# Two helices and a strand against an S1 domain: a case study in interface chemistry

The target was an S1 motif domain-containing protein from a viral metagenome; S1 domains are best known as RNA-binding folds. The binder was a 68-residue miniprotein. Both the complexes and the binding outcomes described here were computed from models, and none was measured in a laboratory.

Target sequence: MDPLFERRNLSKKVHIHSKFLQKNIQASILAQLKMNFEGRCSPEGFIQPKSITILDYSLGRTNYIKGGVDYDVQFQCDVCMPHAGQQFKAVVTVRSKIGIHAHTSPIQVLIPRDLHIGNEEFDTIKVGEEVTFQVVGTQFKQQDREIVVLATLGTKVSAPVELPLLTPPPPPTVDVPSGDEKKVVVSAEEKPKTRKLKLKQKTGGSHNESSTFGEIEGKD

Starting design: GFSEEKFIEFAEKMYDLAKEIAKKEGLSLNSKKDIVKALAAGMSEYFSESDDKKYYFHFDYSVVANDN

A model of the two together, with the target as the first chain:
């Protein structure tokens, strides 16, 4: 299985209010960096709480509009960014008429029934069971506390019976599925952003947490 | 994030939007690729908000089998 989190070096800007300017400015920068980014999504993915380590920071620049001081900060952190083709495990939380819902922090997984018509494994999975899934795609926005993943059931030893068949699925799929540790880097650089399909405003009308997260970047 | 009930509600609403978009965009739901396209669009529509928000949307339709 691929690791869900990877250690990354990131660069972000933080704003320090004048009342938090102090001799140990690194402590104020770290606190602000954690407040702004830990446990939340950035363009690079979800940043694991308690994983930020400062590497360096710029000289402060006075912000004449807001007051205070701005810093550019370089830091390490653990980032979760599922890529299509990768496989992970999650625990089934519910079965609905749409399909199987599963969770493994920080991702919420939807495994649609319509992609698994006639699949006995899909039909027999129960709530509380751990399942392997293959990422089809993800959606999140900046500041989200979770990433929504659309997935199919992952290939275990049961689907294609290919030789040699082992408990670890050595070459289970002969094609190079995206997200294998091969060179297939399936970041956002794939394809054009799927902007062609996101033409309308949301009409959900529910006070779901997700309703605050769902703006698509793409344009026609 | 999501409570169990909120995630179920999300999935149902997203699916309804996906079906509406598929009809409007002329997506045939004959293949898993077309189903994924519709679902991606529905998810995208469900999460749409004001222009002030940035969101990220990453899908690869090639990971889904072409057969029905």
């Amino acid at each position: 299985m691929d690791p869900l989190f990877e250690r990354r070096n990131l660069s972000k800007k933080v704003h320090i209010h004048s009342k938090f300017l102090q001799k140990n400015i690194q402590a104020s920068i770290l606190a602000q960096l954690k407040m702004n980014f830990e446990g939340r999504c950035s363009p690079e993915g979800f940043i694991q709480p308690k994983s930020i380590t400062i590497l360096d920071y710029s000289l402060g620049r006075t912000n004449y509009i807001k007051g205070g001081v701005d810093y550019d900060v370089q830091f390490q952190c653990d980032v979760c960014m599922p890529h299509a083709g990768q496989q992970f495990k999650a625990v089934v939380t519910v079965r609905s008429k749409i399909g199987i819902h599963a969770h493994t922090s920080p991702i919420q997984v939807l495994i649609p029934r319509d992609l698994h018509i006639g699949n006995e494994e899909f039909d027999t999975i129960k709530v509380g069971e751990e399942v392997t899934f293959q990422v089809v795609g993800t959606q999140f926005k900046q500041q989200d506390r979770e990433i929504v993943v659309l997935a199919t059931l992952g290939t275990k030893v049961s689907a294609p019976v290919e030789l040699p068949l082992l408990t670890p699925p050595p070459p289970p799929t002969v094609d190079v599925p995206s997200g294998d540790e091969k060179k297939v880097v399936v970041s956002a650089e794939e394809k054009p952003k799927t902007r062609k399909l996101k033409l309308k405003q949301k009409t959900g009308g529910s006070h779901n947490e997700s309703s605050t997260f769902g703006e698509i970047e793409g344009k026609d | 994030g999501f409570s169990e009930e909120k995630f179920i509600e999300f999935a149902e609403k997203m699916y309804d939007l996906a079906k509406e978009i598929a009809k409007k965009e002329g997506l045939s739901l004959n293949s898993k690729k077309d189903i994924v396209k519709a679902l991606a669009a529905g998810m995208s529509e469900y999460f749409s908000e004001s222009d002030d928000k940035k969101y990220y949307f990453h899908f690869d339709y090639s990971v889904v089998a072409n057969d029905n």

The starting design placed two helices and one strand on the target. From helix 1, the binder's F7, I8, F10 and A11 packed on a largely hydrophobic patch including the target's V94, V109, L110 and V148, while Y15 reached the target's D114. From helix 2, I35, V36, L39, M43 and F47 covered the target's L115, V136, P112, L150, Q139 and V148. The binder's strand, residues 55 to 60, ran beside a target strand, with Y56, H58 and D60 forming backbone hydrogen bonds to the target's F140, T138 and V136. Just before it, the loop residues K53 and K54 lay near the target's K141 and Q142. This design was the first reference, and each variant was compared with the reference of its moment.

## The loop and the strand edge

The first variant combined K to D at position 53 with D to N at position 60. K53 had packed on the target's K141; D60 had packed on the target's A84 and paired through its backbone with V136. With both changes in place, the binder was predicted to match the reference, which was kept. D53 made no steady contact with the target, while N60 preserved both of D60's contacts. The original K53 contact was perhaps worth little, since it brought two positively charged side chains together.

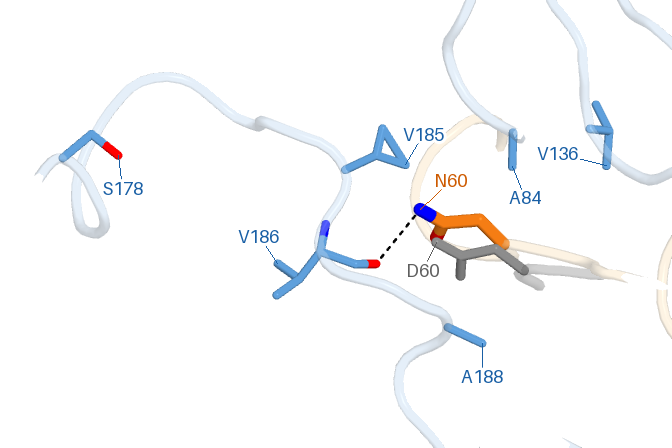
D to N at position 60, with the old side chain in gray, the new one in orange and target residues, including A84 and V136, in blue. The close-ups each come from a single predicted structure, whose polar contacts are dashed; the text counts only contacts that most of the models share.

## The aromatic face of helix 1 and the end of helix 2

The next variant changed F to L at position 10, where the aromatic ring had packed on the target's V148. The variant showed reduced predicted binding, and the reference stayed in place. L10 made only marginal contact with V148, although the binder's M43 gained a backbone hydrogen bond to the target's Q139. Leucine's smaller side chain probably filled the space beside V148 less well.

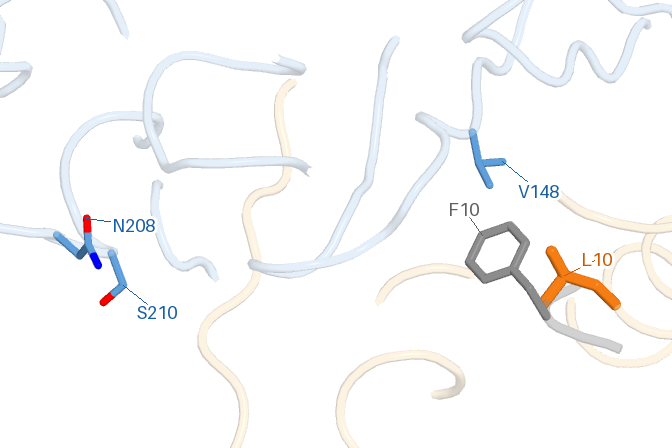
F to L at position 10, shown with the target's V148, N208 and S210.

At position 49, near the end of helix 2, E was changed to Q. E49 had made only slight contact with the target's K141. If this change is made, the binder is expected to bind the target about equally well, so the reference did not move. Q49 had no steady contact with the target. Losing the negative charge probably mattered little because the original contact was so slight.

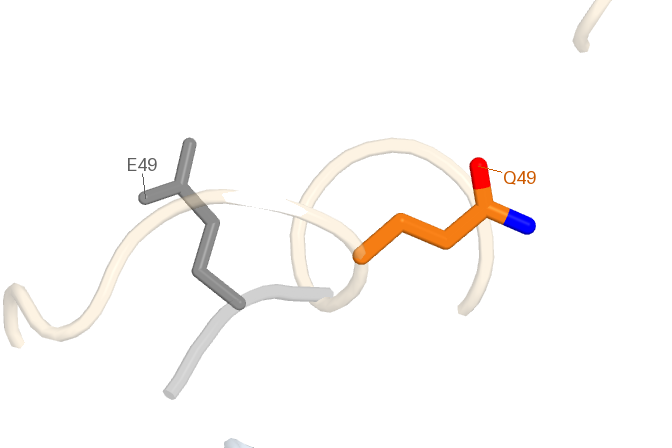
E to Q at position 49, with the old binder laid onto the new pose; no target residue lies close enough to be drawn.

Position 10 was then changed from F to A, together with K to L at position 53. In the reference, F10 packed on the target's V148 and K53 on its K141. What this pair produced, where the target was concerned, was weaker predicted binding, and the reference was retained. A10 touched nothing steadily and L53 only grazed the target's Q142. New packing by M43 on the target's L150 and by Y56 on its T212 did not make up the difference. Removing the ring at position 10 may have left a gap, but the share owed to each change is unknown.

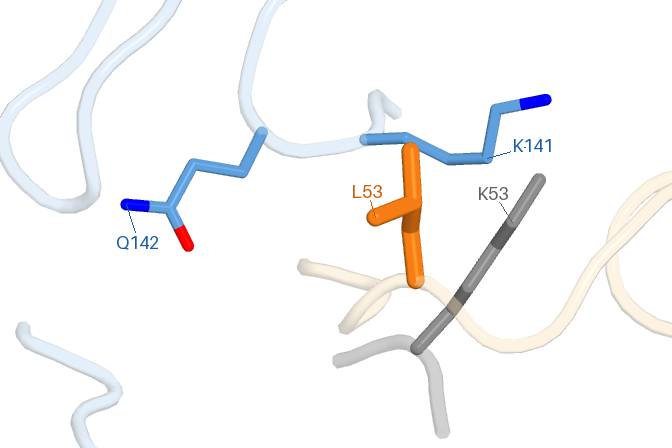
K to L at position 53, with the old binder laid onto the new pose beside the target's K141 and Q142.

On helix 2, M was changed to K at position 43, where methionine had packed on the target's Q139 and V148. With K43 in place, the binder was predicted to fall far below the reference, which was left unchanged. The model settled on no reliable placement for this variant, so its contacts cannot be described. A likely reason is that a charged side chain suits the surroundings of V148 poorly.

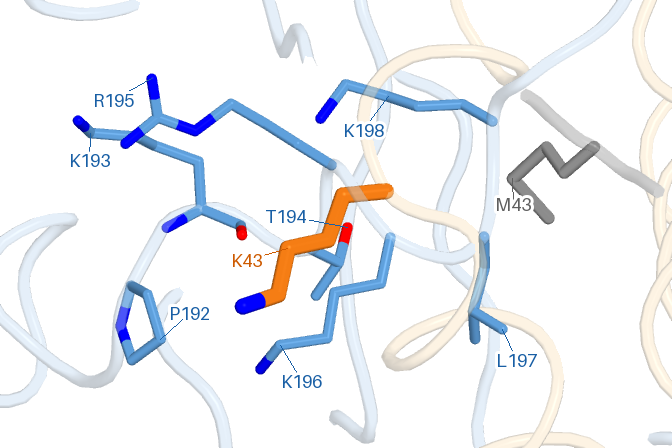
M to K at position 43, with the variant laid onto the earlier design's pose near target residues P192 to K198.

## Small side chains on helix 1 and the strand

Two changes to serine came together: A to S at position 11 and Y to S at position 55. A11 had packed on the target's L110, and Y55 on its K141. The variant showed improved predicted binding and became the new reference. S11 packed on the target's I98 as well as L110. S55 kept its contact with K141 and added a hydrogen bond to Q139, while the binder's F47 gained packing on F140 and K141 and a backbone hydrogen bond to K141. The smaller, polar S55 may have let the neighboring chain settle closer, though the two changes were not separated.

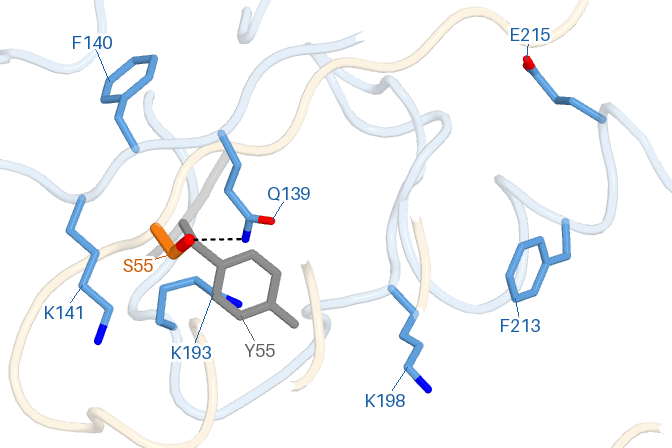
Y to S at position 55, shown with target residues including Q139, F140 and K141.

From this reference, S55 was returned to Y and K was changed to D at position 54. S55 had hydrogen-bonded to the target's Q139 and packed on K141; K54 had paired backbone to backbone with Q142. If both changes are made, the binder is predicted to bind the target much worse, and the serine-bearing reference remained. D54 kept the backbone pairing and also packed on K141, while Y55 packed on Q139 and K141. However, F47 lost its packing on F140 and its backbone hydrogen bond to K141, and S44 lost its backbone hydrogen bond to Q139. The bulk of tyrosine may have disturbed these neighbors, but the aspartate could also have contributed.

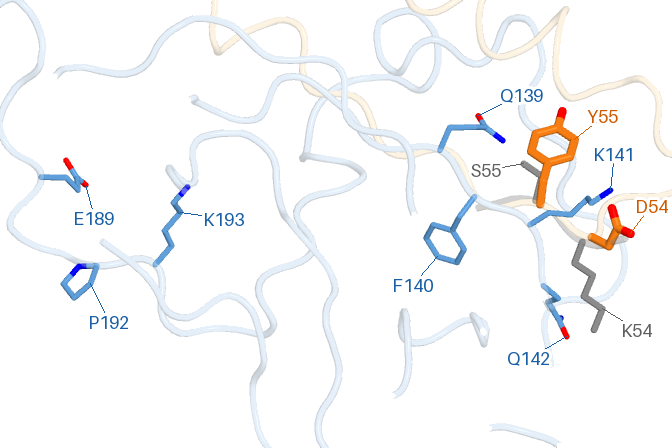
S to Y at position 55 and K to D at position 54, shown with target residues including Q139, K141 and Q142.

## The hydrophobic middle of helix 2

At position 36, V was changed to A. The valine had packed on the target's L115 and V136. What the change produced was essentially unaltered predicted binding, and the reference was not replaced. A36 made only light contact with L115 and L150, while the binder's L39 shifted, gaining L115 and losing L150. That new contact with L115 may have partly covered for the smaller side chain.

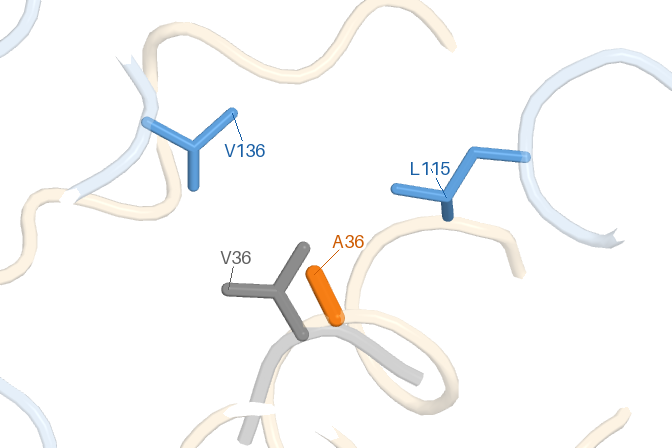
V to A at position 36, shown with the target's L115 and V136.

The next variant joined E to D at position 4 with L to D at position 39. E4 had only brushed the target's T93 and V94, whereas L39 had packed on P112 and L150. With both changes in place, the binder was predicted to underperform the reference by a wide margin, and it was not carried forward. No dependable pose emerged from which to read new contacts. A negative charge facing P112 and L150 is a plausible cause, though the pair was not tested apart.

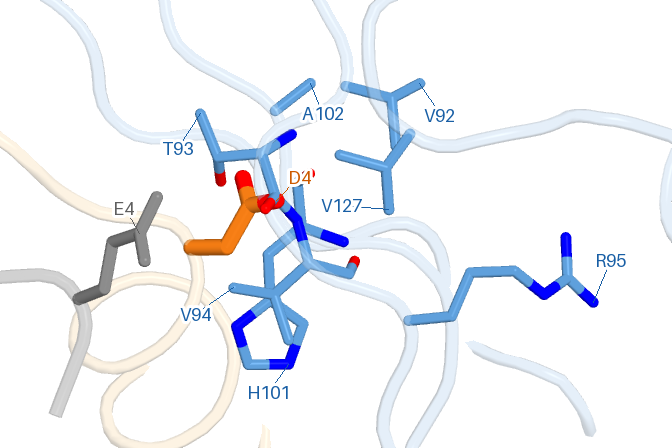
E to D at position 4, with the variant laid onto the earlier design's pose near target residues including T93, V94 and H101.

## The strand face and the aromatic anchors

H was changed to Q at position 58 in the strand. H58 had packed on the target's M81 and paired through its backbone with T138. The variant showed about the same predicted binding, leaving the reference as it was. Q58 kept the backbone pairing and exchanged the M81 packing for a side-chain hydrogen bond to the backbone of A84. One contact may simply have offset the other.

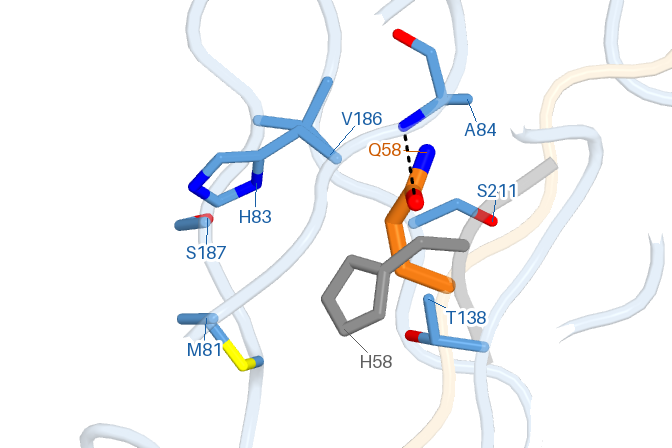
H to Q at position 58, shown with target residues including M81, A84 and T138.

Two aromatic residues were then changed together: F to K at position 2 and F to Q at position 47. F2 had packed on the target's V148 and made a backbone hydrogen bond to E146. F47 had packed on Q139, F140, K141 and V148, with a backbone hydrogen bond to K141. If both changes are made, the binder is expected to bind the target worse, and the reference again held. K2 lost its steady contacts. Q47 formed hydrogen bonds to Q139 and K141 and kept its backbone bond, but no longer packed on F140 or V148. Polar bonding probably did not replace the lost aromatic packing, whichever position mattered more.

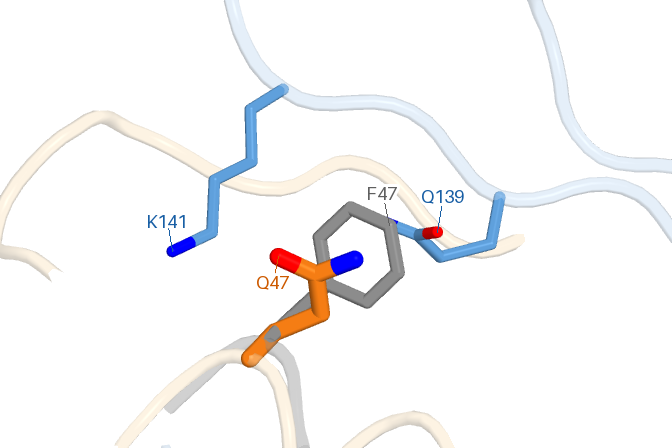
F to Q at position 47, with the old binder laid onto the new pose beside the target's Q139 and K141.

## The loop beside K141 and D144

K was changed to R at position 53, where lysine had packed on the target's K141. What this single change produced was tighter predicted binding, and R53 entered the reference. The arginine still packed on K141, but also formed a salt bridge with the target's D144 and a side-chain hydrogen bond to the backbone of Q142. The attraction between opposite charges at D144 offers a simple reason.

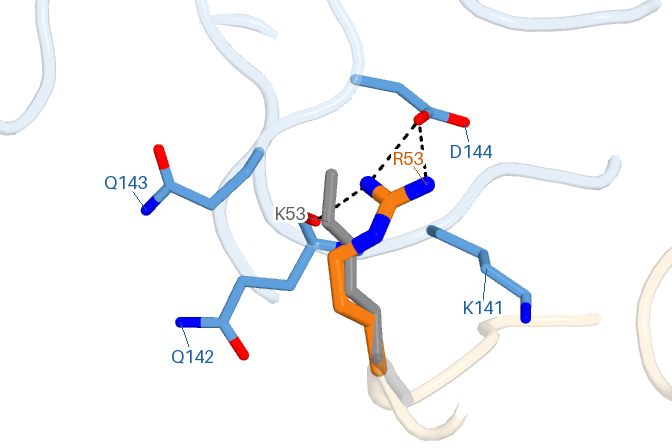
K to R at position 53, shown with the target's K141, Q142, Q143 and D144.

The following variant paired Y to R at position 15 with K to F at position 54. Y15 had packed on the target's I98 and hydrogen-bonded to D114; K54 had paired backbone to backbone with Q142. With these changes, the binder was predicted to match the reference, which stayed the same. R15 formed a salt bridge with D114, packed on I98 and F213, and hydrogen-bonded to the backbone of F213. F54 lost the backbone pairing and made only light contact with the target. The gains at one position may have balanced the loss at the other.

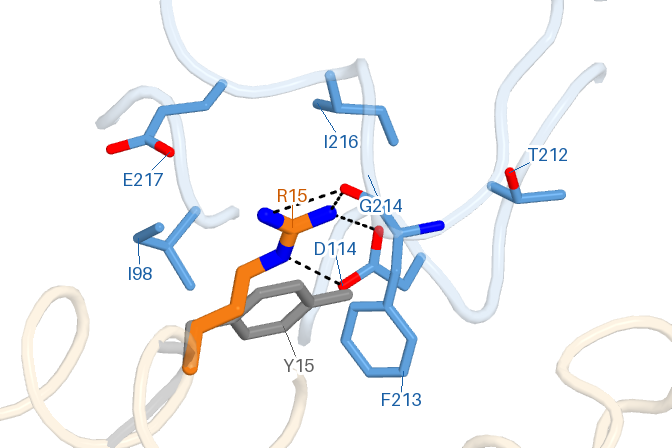
Y to R at position 15, with the old binder laid onto the new pose near target residues including I98, D114 and F213.

Next came F to L at position 7 and R to Y at position 53. F7 had packed on the target's H101, Q108, V109 and V148, and R53 had held K141, Q142 and D144. The variant showed strongly reduced predicted binding and was set aside. L7 kept only H101 and Q108, while Y53 lost the salt bridge and made scattered, slight contacts. The binder's F2 also lost its backbone hydrogen bond to E146. Less bulk at position 7 and no positive charge at position 53 could both have contributed.

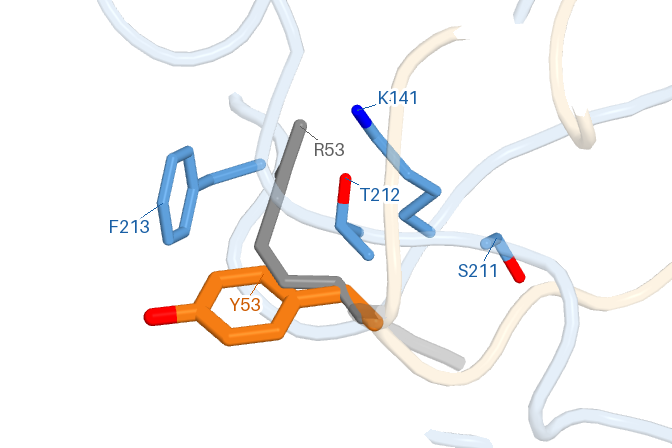
R to Y at position 53, with the old binder laid onto the new pose near the target's K141, S211, T212 and F213.

## Where the helices and strand meet the target

L was changed to F at position 39, with D to E at position 60. L39 had packed on the target's P112 and L150; D60 had packed on A84 and paired through its backbone with V136. If both changes are made, the binder is predicted to bind the target worse, and the reference was kept. F39 actually touched more, adding I98 and D114, and E60 kept D60's contacts. Yet the binder's F7 lost its packing on V109 and V148. The larger ring may have pushed the helices into a poorer arrangement, although the contacts do not settle the matter.

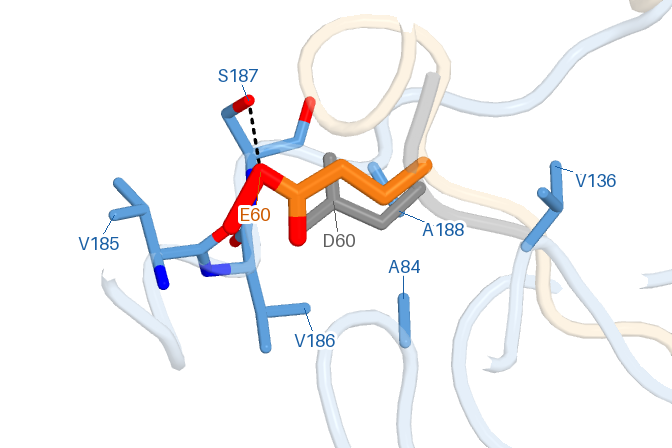
D to E at position 60, with the old binder laid onto the new pose near target residues including A84 and V136.

Both serines were then reversed, with S to A at position 11 and S to Y at position 55. S11 had hydrogen-bonded to the target's H101 and packed on L110. S55 had hydrogen-bonded to Q139 and to the backbone of F140, and packed on K141. What the reversal produced was weaker predicted binding, so the serines stayed. A11 packed on I98 and L110; Y55 packed on K141 and hydrogen-bonded to the backbone of G218. The loss of the serines' polar contacts is a reasonable explanation, but it cannot be divided between them.

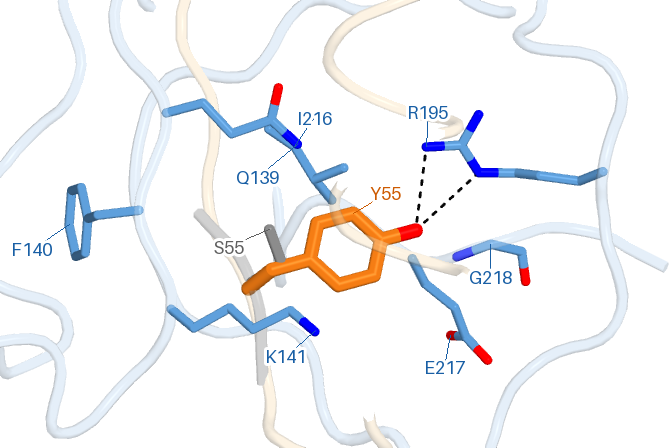
S to Y at position 55, with the old binder laid onto the new pose near target residues including Q139, F140, K141 and G218.

The last variant combined E to N at position 4 with S to K at position 44. E4 had packed on the target's V94, and S44 had made a backbone hydrogen bond to Q139. With both changes in place, the binder was predicted to outperform the reference, and so replaced it. N4 still packed on V94, while K44 lost the backbone bond and barely met Q139. Nearby, the binder's F7 gained L110, E12 gained I98 and M43 gained Q139. The changed residues' own contacts do not explain the improvement; a small shift that improved their neighbors' packing might.

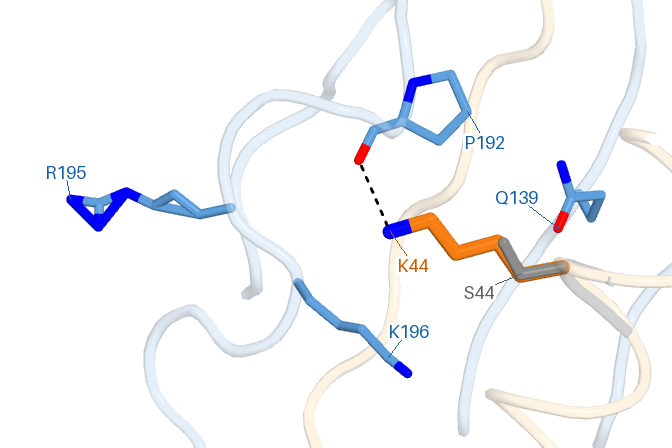
S to K at position 44, with the old binder laid onto the new pose near the target's Q139, P192, R195 and K196.

## The finished interface

That last variant was the best design overall. It carried five changes from the start: E to N at position 4, A to S at 11, S to K at 44, K to R at 53 and Y to S at 55. Its predicted advantage over the starting design was large, and its modeled interface was confident.

Final design: GFSNEKFIEFSEKMYDLAKEIAKKEGLSLNSKKDIVKALAAGMKEYFSESDDRKSYFHFDYSVVANDN

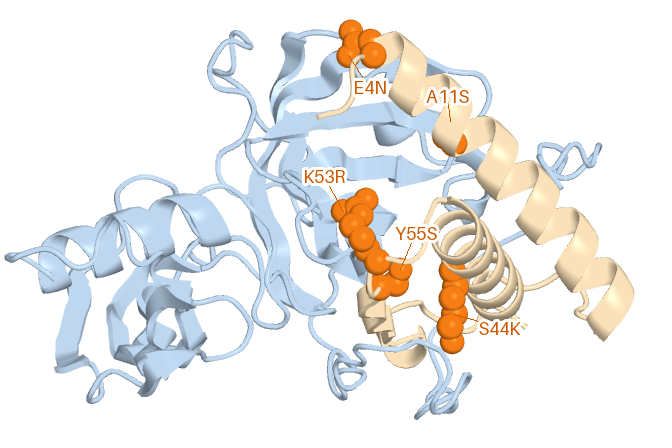
The whole final complex, with the target in pale blue, the binder in pale orange and the side chains that differ from the start as orange spheres.

## What this target wants from a binder

The predictions favor a hydrophobic core shared by both helices. On helix 1, F10 beside the target's V148 was the clearest case: leucine alone weakened predicted binding, and alanine did so in company with another change. F7 spans H101 to V148 and is probably best left aromatic, although its leucine variant also altered position 53. On helix 2, position 43 wants an uncharged, hydrophobic side chain. Leucine seems to suit position 39 near P112 and L150, where aspartate and phenylalanine both fared worse alongside other changes. Position 36 is more forgiving, since alanine served about as well as valine.

At the loop, arginine at position 53 is the best-supported polar choice, because it was tested alone and can meet the target's D144. Serines at positions 11 and 55 were favored as a pair, and both variants that restored tyrosine at 55 fared worse, each with a second change. The strand's backbone pairing with V136, T138 and F140 runs through the whole interface, while the side chain at position 58 can vary.

What the predictions advise against is charge within the hydrophobic patch, trimming the aromatic residue at position 10, and assuming that more contacts mean better binding. Asparagine at 4 and lysine at 44 are worth keeping together, but their separate value remains unknown.